Antibody Fv variants against the head-to-tail stopper

The target was the head-to-tail stopper: MVADYAGEPLYPGDLVNYPSRQGNGVRASDAIVRRTYFVRVEGRKFPMLKVQPTGTDSRSEKPRKTLRAEHVAATHVRLLRSNVTGEQDEGK

The starting Fv, with its heavy chain (HC) and light chain (LC) each numbered sequentially, was: VH: QVQLVQSGAEVKKPGASVKVSCKASGYTFEDYYINWVRQAPGQGLEWMGEIDLQYGDTYYDEKFQGRVTMTRDTSISTAYMELSRLRSDDTAVYYCARSGLIYRTSIDYWGQGTTVTVSS VL: DIQMTQSPSFLSASVGDRVTITCRASQSIGSGLAWYQQKPEKAPKRLIYKASSLASGVPSRFSGSGSGTEFTLTISSLQPEDFATYYCQQYYIMPLTFGQGTKLEIK

The predicted pose of the binder on its target:
């Protein structure tokens, strides 16, 4: 199970807050989970996320220039809101 | 209107490489993943990996890590899958299939498939 | 990796029957499950996404249910065109994985 540092399960579409490195600083950044997975380090599994930054973060006065998806440890994020994105009707 | 058209069938010798193309039309190419899925004769579906068409980064199933390379050319809305060091058990139909980055995240459209035959 | 196990592997049924196919995940995948239909020498076609949502253009006799680890696909009144192989797939945790398939045959 991929969960945040508080043990809340994480799924694609969830809104999370994660620490993002931007230049010499770290921002508390909002992002949407795109993918969940595990990496193996010395025989142990570590839960990981691929996240899409939304552009909202702790430095609103200095907007980040790029919103490239990032890979972060799930244990370093906090769930803000479940299921903020869902699949839409594909018939359009 | 959404369409994924794949390159034609290939016959290869063991040890060779194959590169399959997948041309997309009818939608905004960069808003999706392309998944590559194969199916050996008489067998089930096997997911090989995905490419994020917006950024070009990939995730491969461990089974193919080191042998598969997925790329894209956004200028012609085309994704590619290259499988190297082919073996006879790589004989299969190879499908490209799209899924959304954030919305429509299940696979919703499939290419017609490309048969790759590896024989000695 | 998430293992997806379908049951049964083979199913023989008559036109008009109610058919149920199950799919079990080795760990919770929430509602990140899709069902596909594949006919011989054709690409798969999506039937259900997000466990229970009917894909556009799919007849209403198809339905999906479940969450977490156990999921079902139901065909309420089997039609001649429904004889095919059915696959479940989880798409929430990479690597994405398919069930082994269920072949539905006419009796």
């Amino acid at each position: 199970m991929v969960a945040d540092y508080a043990g809340e399960p994480l799924y694609p579409g969830d809104l999370v807050n994660y620490p993002s490195r931007q230049g010499n600083g770290v921002r508390a950044s909002d992002a949407i989970v795109r993918r969940t997975y595990f990496v193996r380090v010395e025989g142990r599994k570590f839960p990981m996320l691929k996240v899409q930054p939304t552009g909202t973060d702790s430095r609103s006065e200095k907007p980040r220039k790029t919103l490239r998806a990032e890979h972060v440890a799930a244990t370093h994020v906090r769930l803000l809101r479940s299921n903020v994105t869902g699949e839409q009707d594909e018939g359009k | 209107q959404v369409q994924l058209v794949q390159s034609g069938a290939e016959v290869k010798k063991p040890g060779a490489s194959v590169k399959v193309s997948c041309k997309a039309s009818g939608y905004t190419f960069e808003d999706y993943y392309i998944n590559w899925v194969r199916q050996a004769p008489g067998q089930g579906l096997e997911w090989m990996g995905e490419i994020d068409l917006q950024y070009g980064d990939t995730y491969y199933d461990e089974k193919f890590q080191g042998r598969v390379t997925m790329t894209r050319d956004t200028s012609i809305s085309t994704a590619y899958m290259e499988l190297s060091r082919l073996r006879s058990d790589d004989t299969a139909v190879y499908y490209c299939a799209r899924s959304g980055l954030i919305y429509r995240t299940s696979i919703d459209y499939w290419g017609q498939g490309t048969t790759v035959t590896v024989s000695s | 990796d998430i293992q997806m196990t379908q049951s049964p592997s083979f199913l023989s049924a008559s036109v008009g029957d109610r058919v149920t196919i199950t799919c079990r995940a080795s760990q919770s995948i929430g509602s990140g499950l899709a069902w596909y239909q594949q006919k011989p020498e054709k690409a798969p076609k999506r039937l259900i996404y997000k466990a229970s949502s009917l894909a556009s253009g799919v007849p209403s006799r198809f339905s999906g249910s479940g969450s977490g680890t156990e999921f079902t696909l139901t065909i309420s009144s089997l039609q001649p065109e429904d004889f095919a192989t059915y696959y479940c797939q989880q798409y929430y945790i990479m690597p994405l994985t398919f069930g082994q398939g269920t072949k539905l045959e006419i009796k």

All structures and outcomes were computed, with effects judged from interface scores rather than measured by experiment.

1. The first round made the replacement LC G32H in CDR-L1, which was superior by the score and was carried forward. Glycine had made no steady contact with the target, whereas histidine lay against target Y11 and P12 and hydrogen-bonded to the P12 backbone. Giving this target loop a ring to rest on probably helped, although the HC also gained contacts with target R35, K50 and H71.

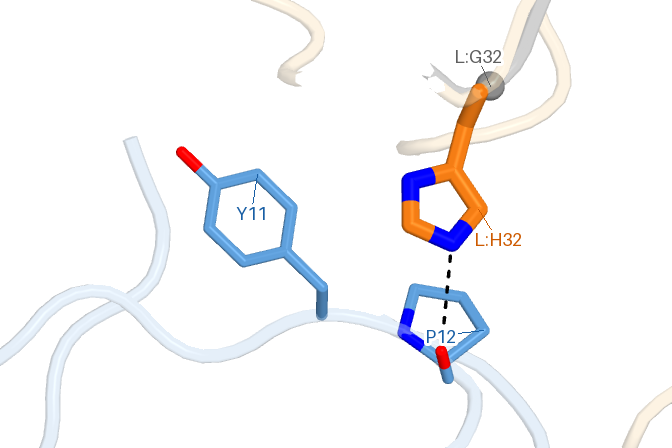
LC G32H beside target Y11 and P12, with the old side chain in gray, the new one in orange and target residues in blue. In every panel, a dashed line is a polar contact in that particular model; the text goes by what most predictions agree on, which may be fewer bonds.

2. Pairing HC Y55D in CDR-H2 with LC I93V in CDR-L3 was predicted to weaken binding greatly, and neither was kept. The tyrosine had rested against target R68 and A69, hydrogen-bonding to the A69 backbone, while the isoleucine had touched target V2 and F38. Both replacements removed packing surface, but the variant could not be placed reliably and the blame could not be apportioned.

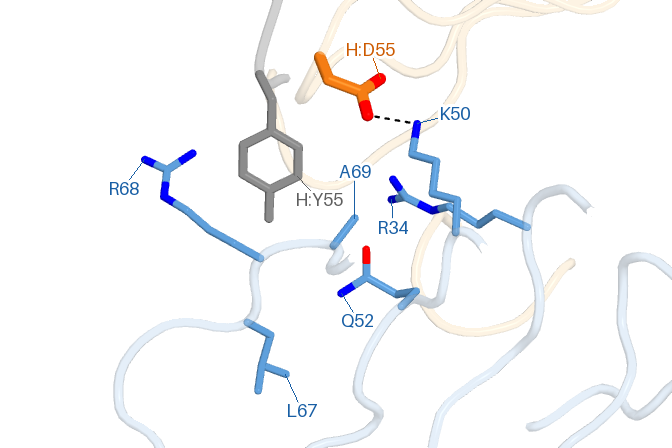
HC Y55D with target R34, K50, Q52, L67, R68 and A69.

3. LC I29L in CDR-L1 and LC M94P in CDR-L3 together proved far inferior by the score, yielding no dependable complex. LC I29 had only grazed target Y11, but LC M94 had packed against target R35 and Y37 and formed a main-chain hydrogen bond with target T36. Proline lacks an amide hydrogen and constrains the backbone, so it may have disrupted that pairing, though it was not tested alone.

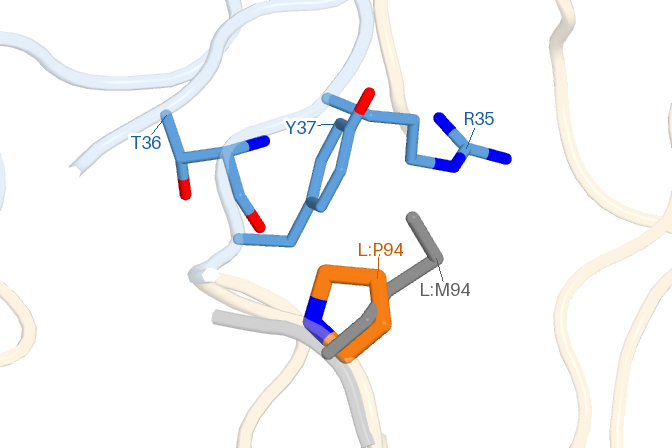
LC M94P, superimposed on the earlier design's pose, with target R35, T36 and Y37.

4. HC Y55D by itself was far inferior by the score to the best design so far, that of round 1. Again no reliable binding mode emerged. In this background the aspartate was enough to do the damage without LC I93V, perhaps because the complex depended on the tyrosine's hold on target R68 and A69.

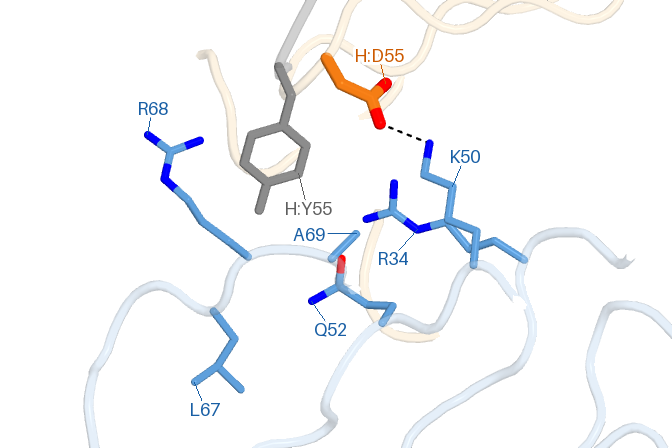
The HC Y55D site among target R34, K50, Q52 and L67 to A69.

5. The CDR-H3 replacement HC R104Y was predicted to strengthen binding and joined LC G32H in the best design so far. Arginine had leaned on target E90 without forming a salt bridge. Tyrosine instead settled against target P12 and R35, where an aromatic ring plausibly suited the proline ring and the long arginine side chain. Elsewhere, LC K50 gained a hydrogen bond to target N83.

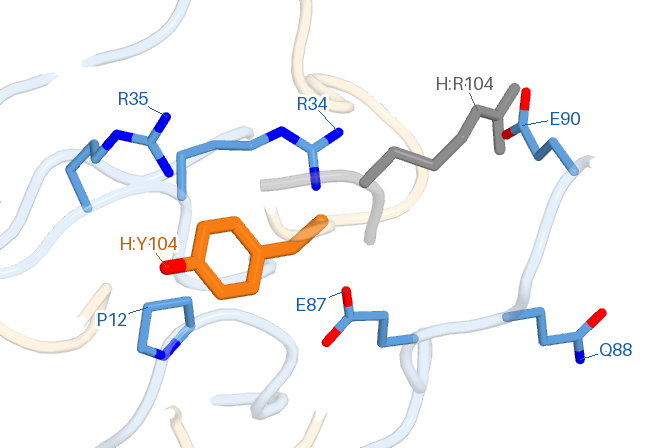
HC R104Y with target P12, R34, R35, E87, Q88 and E90.

6. Shortening a CDR-H2 amide with HC Q54N left the score essentially unchanged, so glutamine stayed. Neither side chain held a steady target contact in this background, consistent with the neutral result. Farther away, LC S56 picked up a hydrogen bond to target D89, and LC R46 lost a salt bridge to target E87.

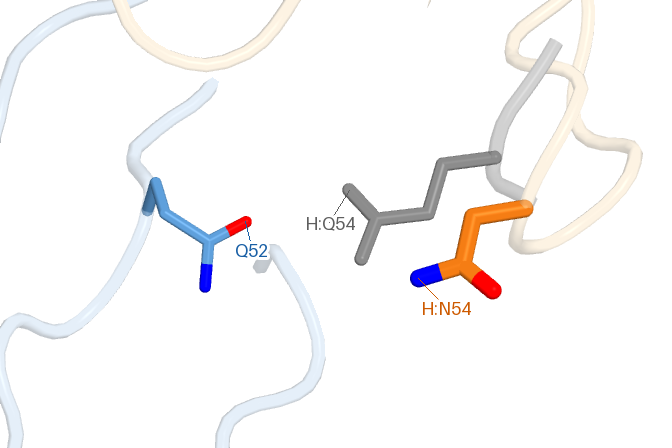
HC Q54N shown with target Q52.

7. With HC Y104K, predicted binding weakened sharply, and the tyrosine was retained. Lysine put a flexible cation in place of the ring that had lain against target P12 and R35. Lost packing and repulsion from that arginine were plausible causes, but there was no trustworthy model of the complex in which to check them.

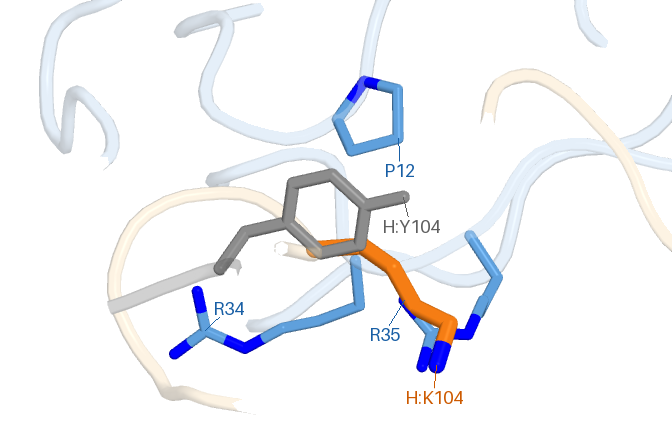
HC Y104K, overlaid on the earlier design's pose, with target P12, R34 and R35.

8. HC Y55D, now made in the design carrying HC Y104, was superior by the score and was kept. The tyrosine's packing against target R68 and A69 gave way to a salt bridge with target K50. HC Q54 also gained a hydrogen bond to target R34, while HC Y32 lost contact with target E90. Only HC R104Y distinguished this variant from that of round 4, so the CDR-H3 tyrosine may have anchored the complex well enough for CDR-H2 to trade packing for charge pairing.

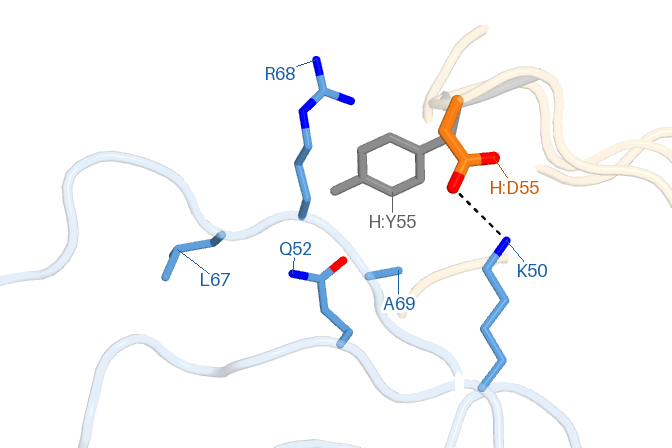
HC Y55D alongside target K50, Q52, L67, R68 and A69.

9. LC M94I scored about level with the best design so far and was not adopted. Like methionine, isoleucine packed against target R35 and Y37 and kept the main-chain hydrogen bond with target T36, so the two seemed interchangeable. The HC gained hydrogen bonds to target R34 and T85, while the LC gave up contacts with target P12, Q88 and D89.

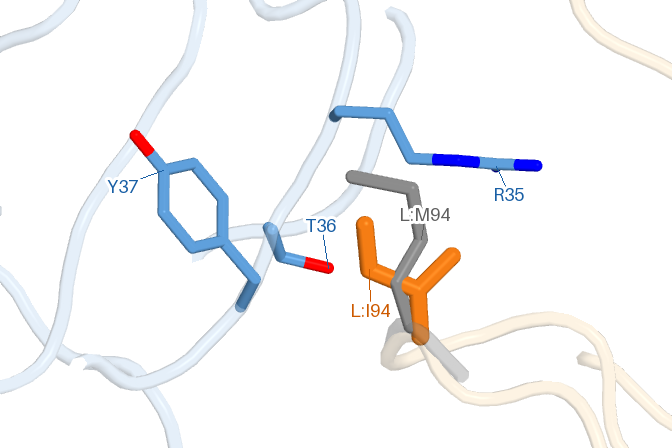
LC M94I next to target R35, T36 and Y37.

10. In CDR-L3, LC Y92L was predicted to weaken binding and was set aside. Tyrosine had hydrogen-bonded to the backbone of target V2 and L10 and nestled against target Y11, P12 and T36. Leucine preserved only the Y11 packing and the hydrogen bond from its own backbone to T36. The binding pose also shifted, with LC R46 and Y49 engaging target E90, which suggested that the tyrosine helped position the LC.

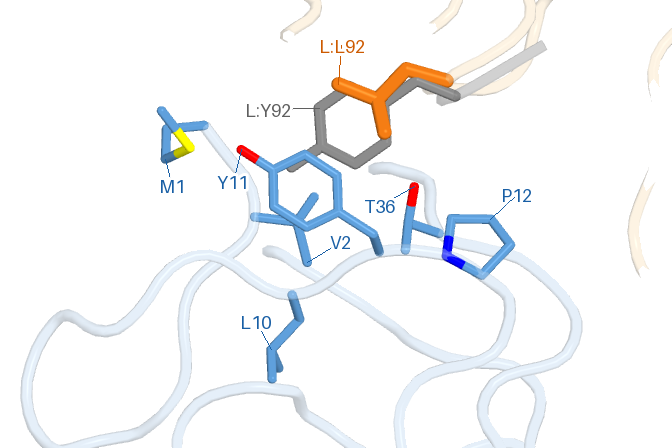
LC Y92L with target M1, V2, L10, Y11, P12 and T36.

11. Combining LC S28N in CDR-L1 with LC Y91F in CDR-L3 made no appreciable difference to the score, and neither went forward. Serine and asparagine both merely brushed target Y11. Phenylalanine lost the tyrosine's hydrogen bond and packing with target E87 and only skimmed target P12, and HC T105 and S106 lost contacts with E87 too. The contacts did not explain why these losses cost so little.

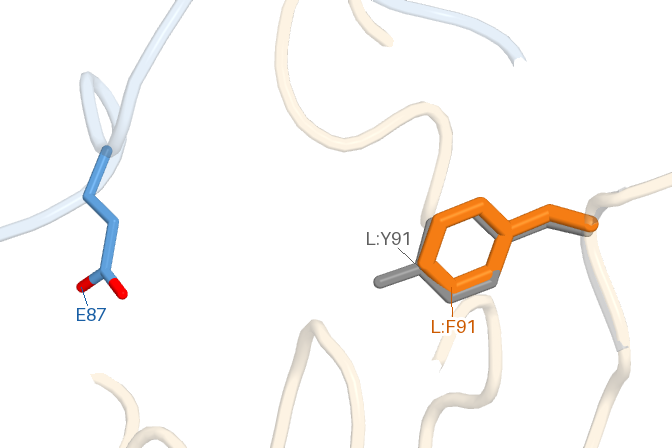
LC Y91F shown with target E87.

12. LC S28H together with LC Y92N was inferior by the score. Histidine made no steady contact where serine had grazed target Y11. Asparagine, like leucine before it, retained the Y11 packing and the backbone hydrogen bond to target T36 but none of the tyrosine's other contacts, and LC I93 came away from target V2. The resemblance to round 10 pointed toward LC Y92N, although this round did not isolate it.

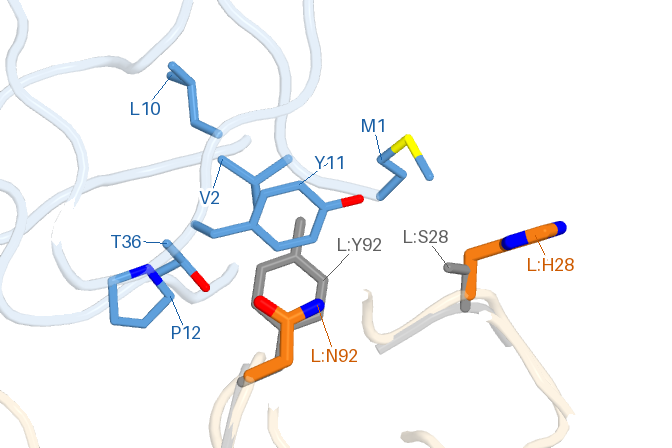
LC Y92N and LC S28H with target M1, V2, L10 to P12 and T36.

13. Removing just a hydroxyl, through LC Y92F, was predicted to weaken binding severely, and the variant had no reliable placement on the target. Phenylalanine could not supply the side-chain hydrogen bonds to the backbone of target V2 and L10, which probably contributed. However, leucine and asparagine had lacked those bonds too and fared less badly, so the size of this drop remained unexplained.

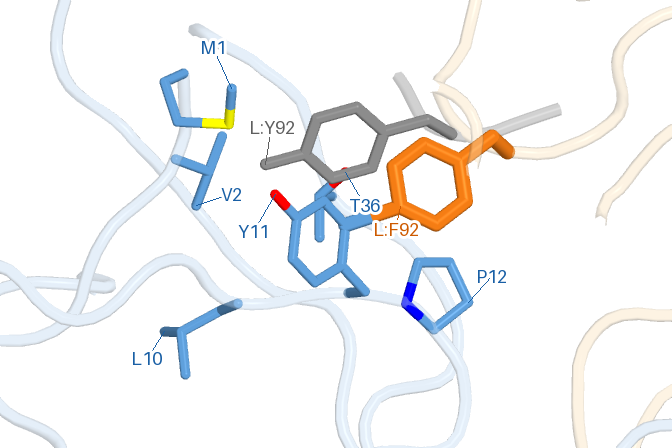
LC Y92F among target M1, V2, L10, Y11, P12 and T36.

14. The charge reversal HC D57R in CDR-H2 came out far inferior by the score. Aspartate had formed a salt bridge with target K50 and a hydrogen bond with target H71. Arginine still bonded to H71 and also packed against it, but the salt bridge disappeared, as did the links from HC D55 to target K50 and from HC Q54 to target R34. A positive charge facing this basic patch apparently unsettled the neighboring contacts as well.

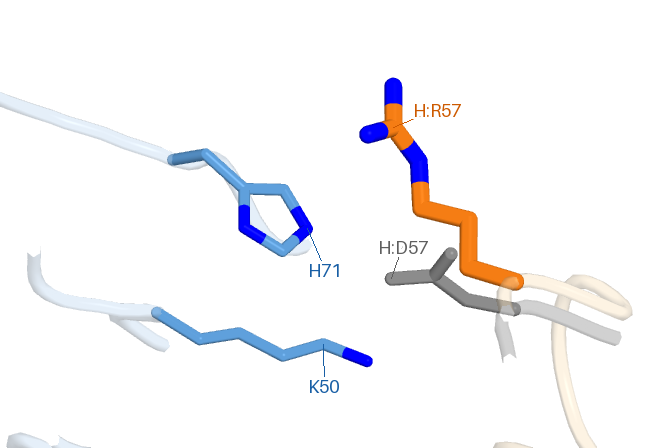
HC D57R with target K50 and H71.

15. Predicted binding was about the same with LC S56F in CDR-L2, so serine remained. The hydrogen bond from this residue's backbone to target D89 survived, and the ring added packing against target G91 and K92. Those residues lay at the very end of the target chain, where mobility may have made extra contact worth little.

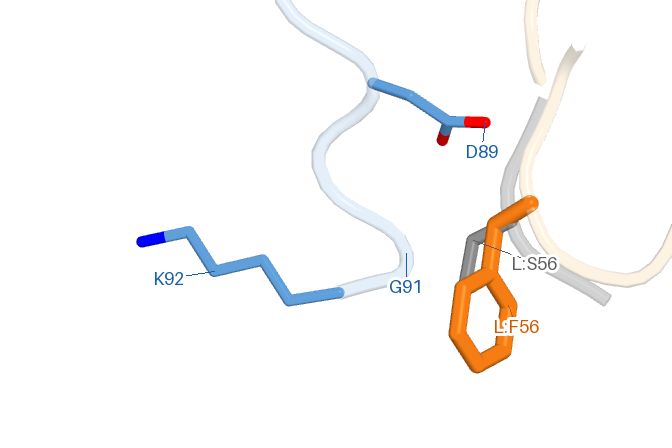
LC S56F beside target D89, G91 and K92.

16. LC K50N in CDR-L2 and LC M94A in CDR-L3 were jointly superior by the score to the round 8 design, and both were kept. Lysine had lightly touched target N83 and E87, and asparagine brushed only E87. Alanine gave up methionine's packing against target R35 and Y37 but held the main-chain bond with target T36. Target R35 lost contact with HC Y33 while gaining packing from LC L96 and a hydrogen bond from HC Y104, and LC contacts with target P12 and Q88 were lost. The smaller side chain may have let R35 settle differently, but neither replacement could be credited alone.

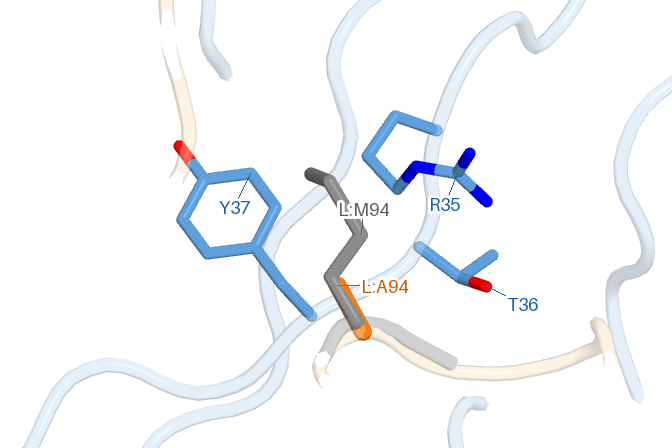
LC M94A with target R35, T36 and Y37.

17. HC E50R with HC D57G, both in CDR-H2, was predicted to weaken binding greatly and gave no credible complex. The glutamate had formed a salt bridge with target R35, and the aspartate had paired with target K50 and hydrogen-bonded to target H71. Reversing one charge and removing the other probably spoiled the match to this basic surface, as in round 14, though their separate effects were unknown.

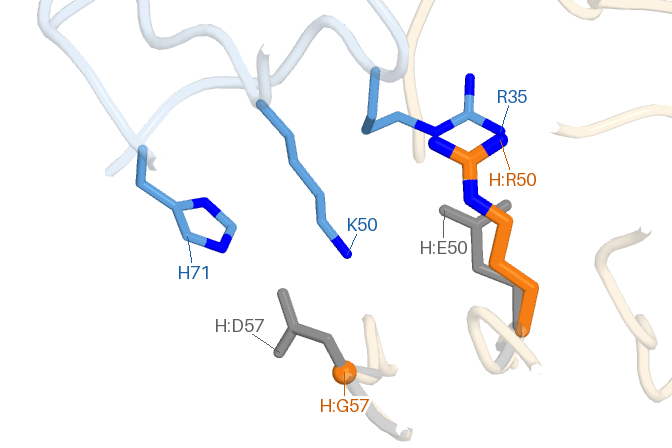
HC E50R and HC D57G, laid over the earlier design's pose, with target R35, K50 and H71.

The best design overall came from round 16 and was far superior to the start by the score, with a confidently predicted interface. It carried HC Y55D and R104Y with LC G32H, K50N and M94A: VH: QVQLVQSGAEVKKPGASVKVSCKASGYTFEDYYINWVRQAPGQGLEWMGEIDLQDGDTYYDEKFQGRVTMTRDTSISTAYMELSRLRSDDTAVYYCARSGLIYYTSIDYWGQGTTVTVSS VL: DIQMTQSPSFLSASVGDRVTITCRASQSIGSHLAWYQQKPEKAPKRLIYNASSLASGVPSRFSGSGSGTEFTLTISSLQPEDFATYYCQQYYIAPLTFGQGTKLEIK

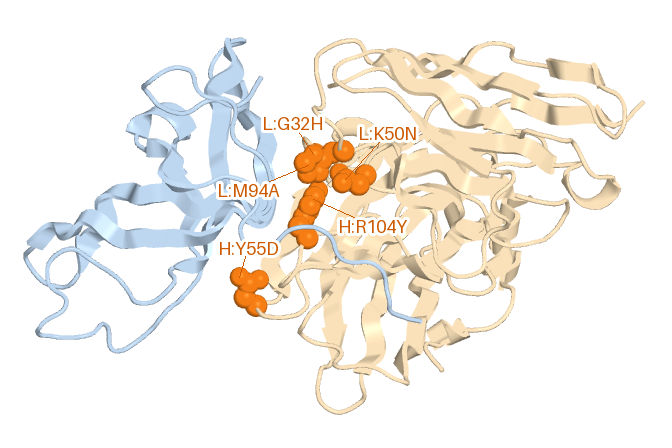
The whole final complex, with the target in pale blue, the binder in pale orange and side chains that differ from the start as orange spheres.

Against this target, the predictions favored an acidic CDR-H2 facing the basic strand residues: HC E50 opposite target R35, HC D52 opposite target R34 and K50, and HC D55 and D57 opposite target K50. Aspartate at HC 55 was favored only once HC Y104 was present. Around target Y11 and P12, the preference was for rings able to hydrogen-bond, namely histidine at LC 32 and tyrosine at LC 92 and HC 104, the last also reaching target R35.

At LC 94, the main-chain bond to target T36 seemed to matter more than bulk, since methionine, isoleucine and alanine (alongside LC K50N) were all accommodated. Replacements facing the target's acidic tail at LC 56 and LC 91 changed little. The predictions argued against removing LC Y92, placing lysine at HC 104 or putting arginine among the CDR-H2 acids, and, less certainly, against proline at LC 94.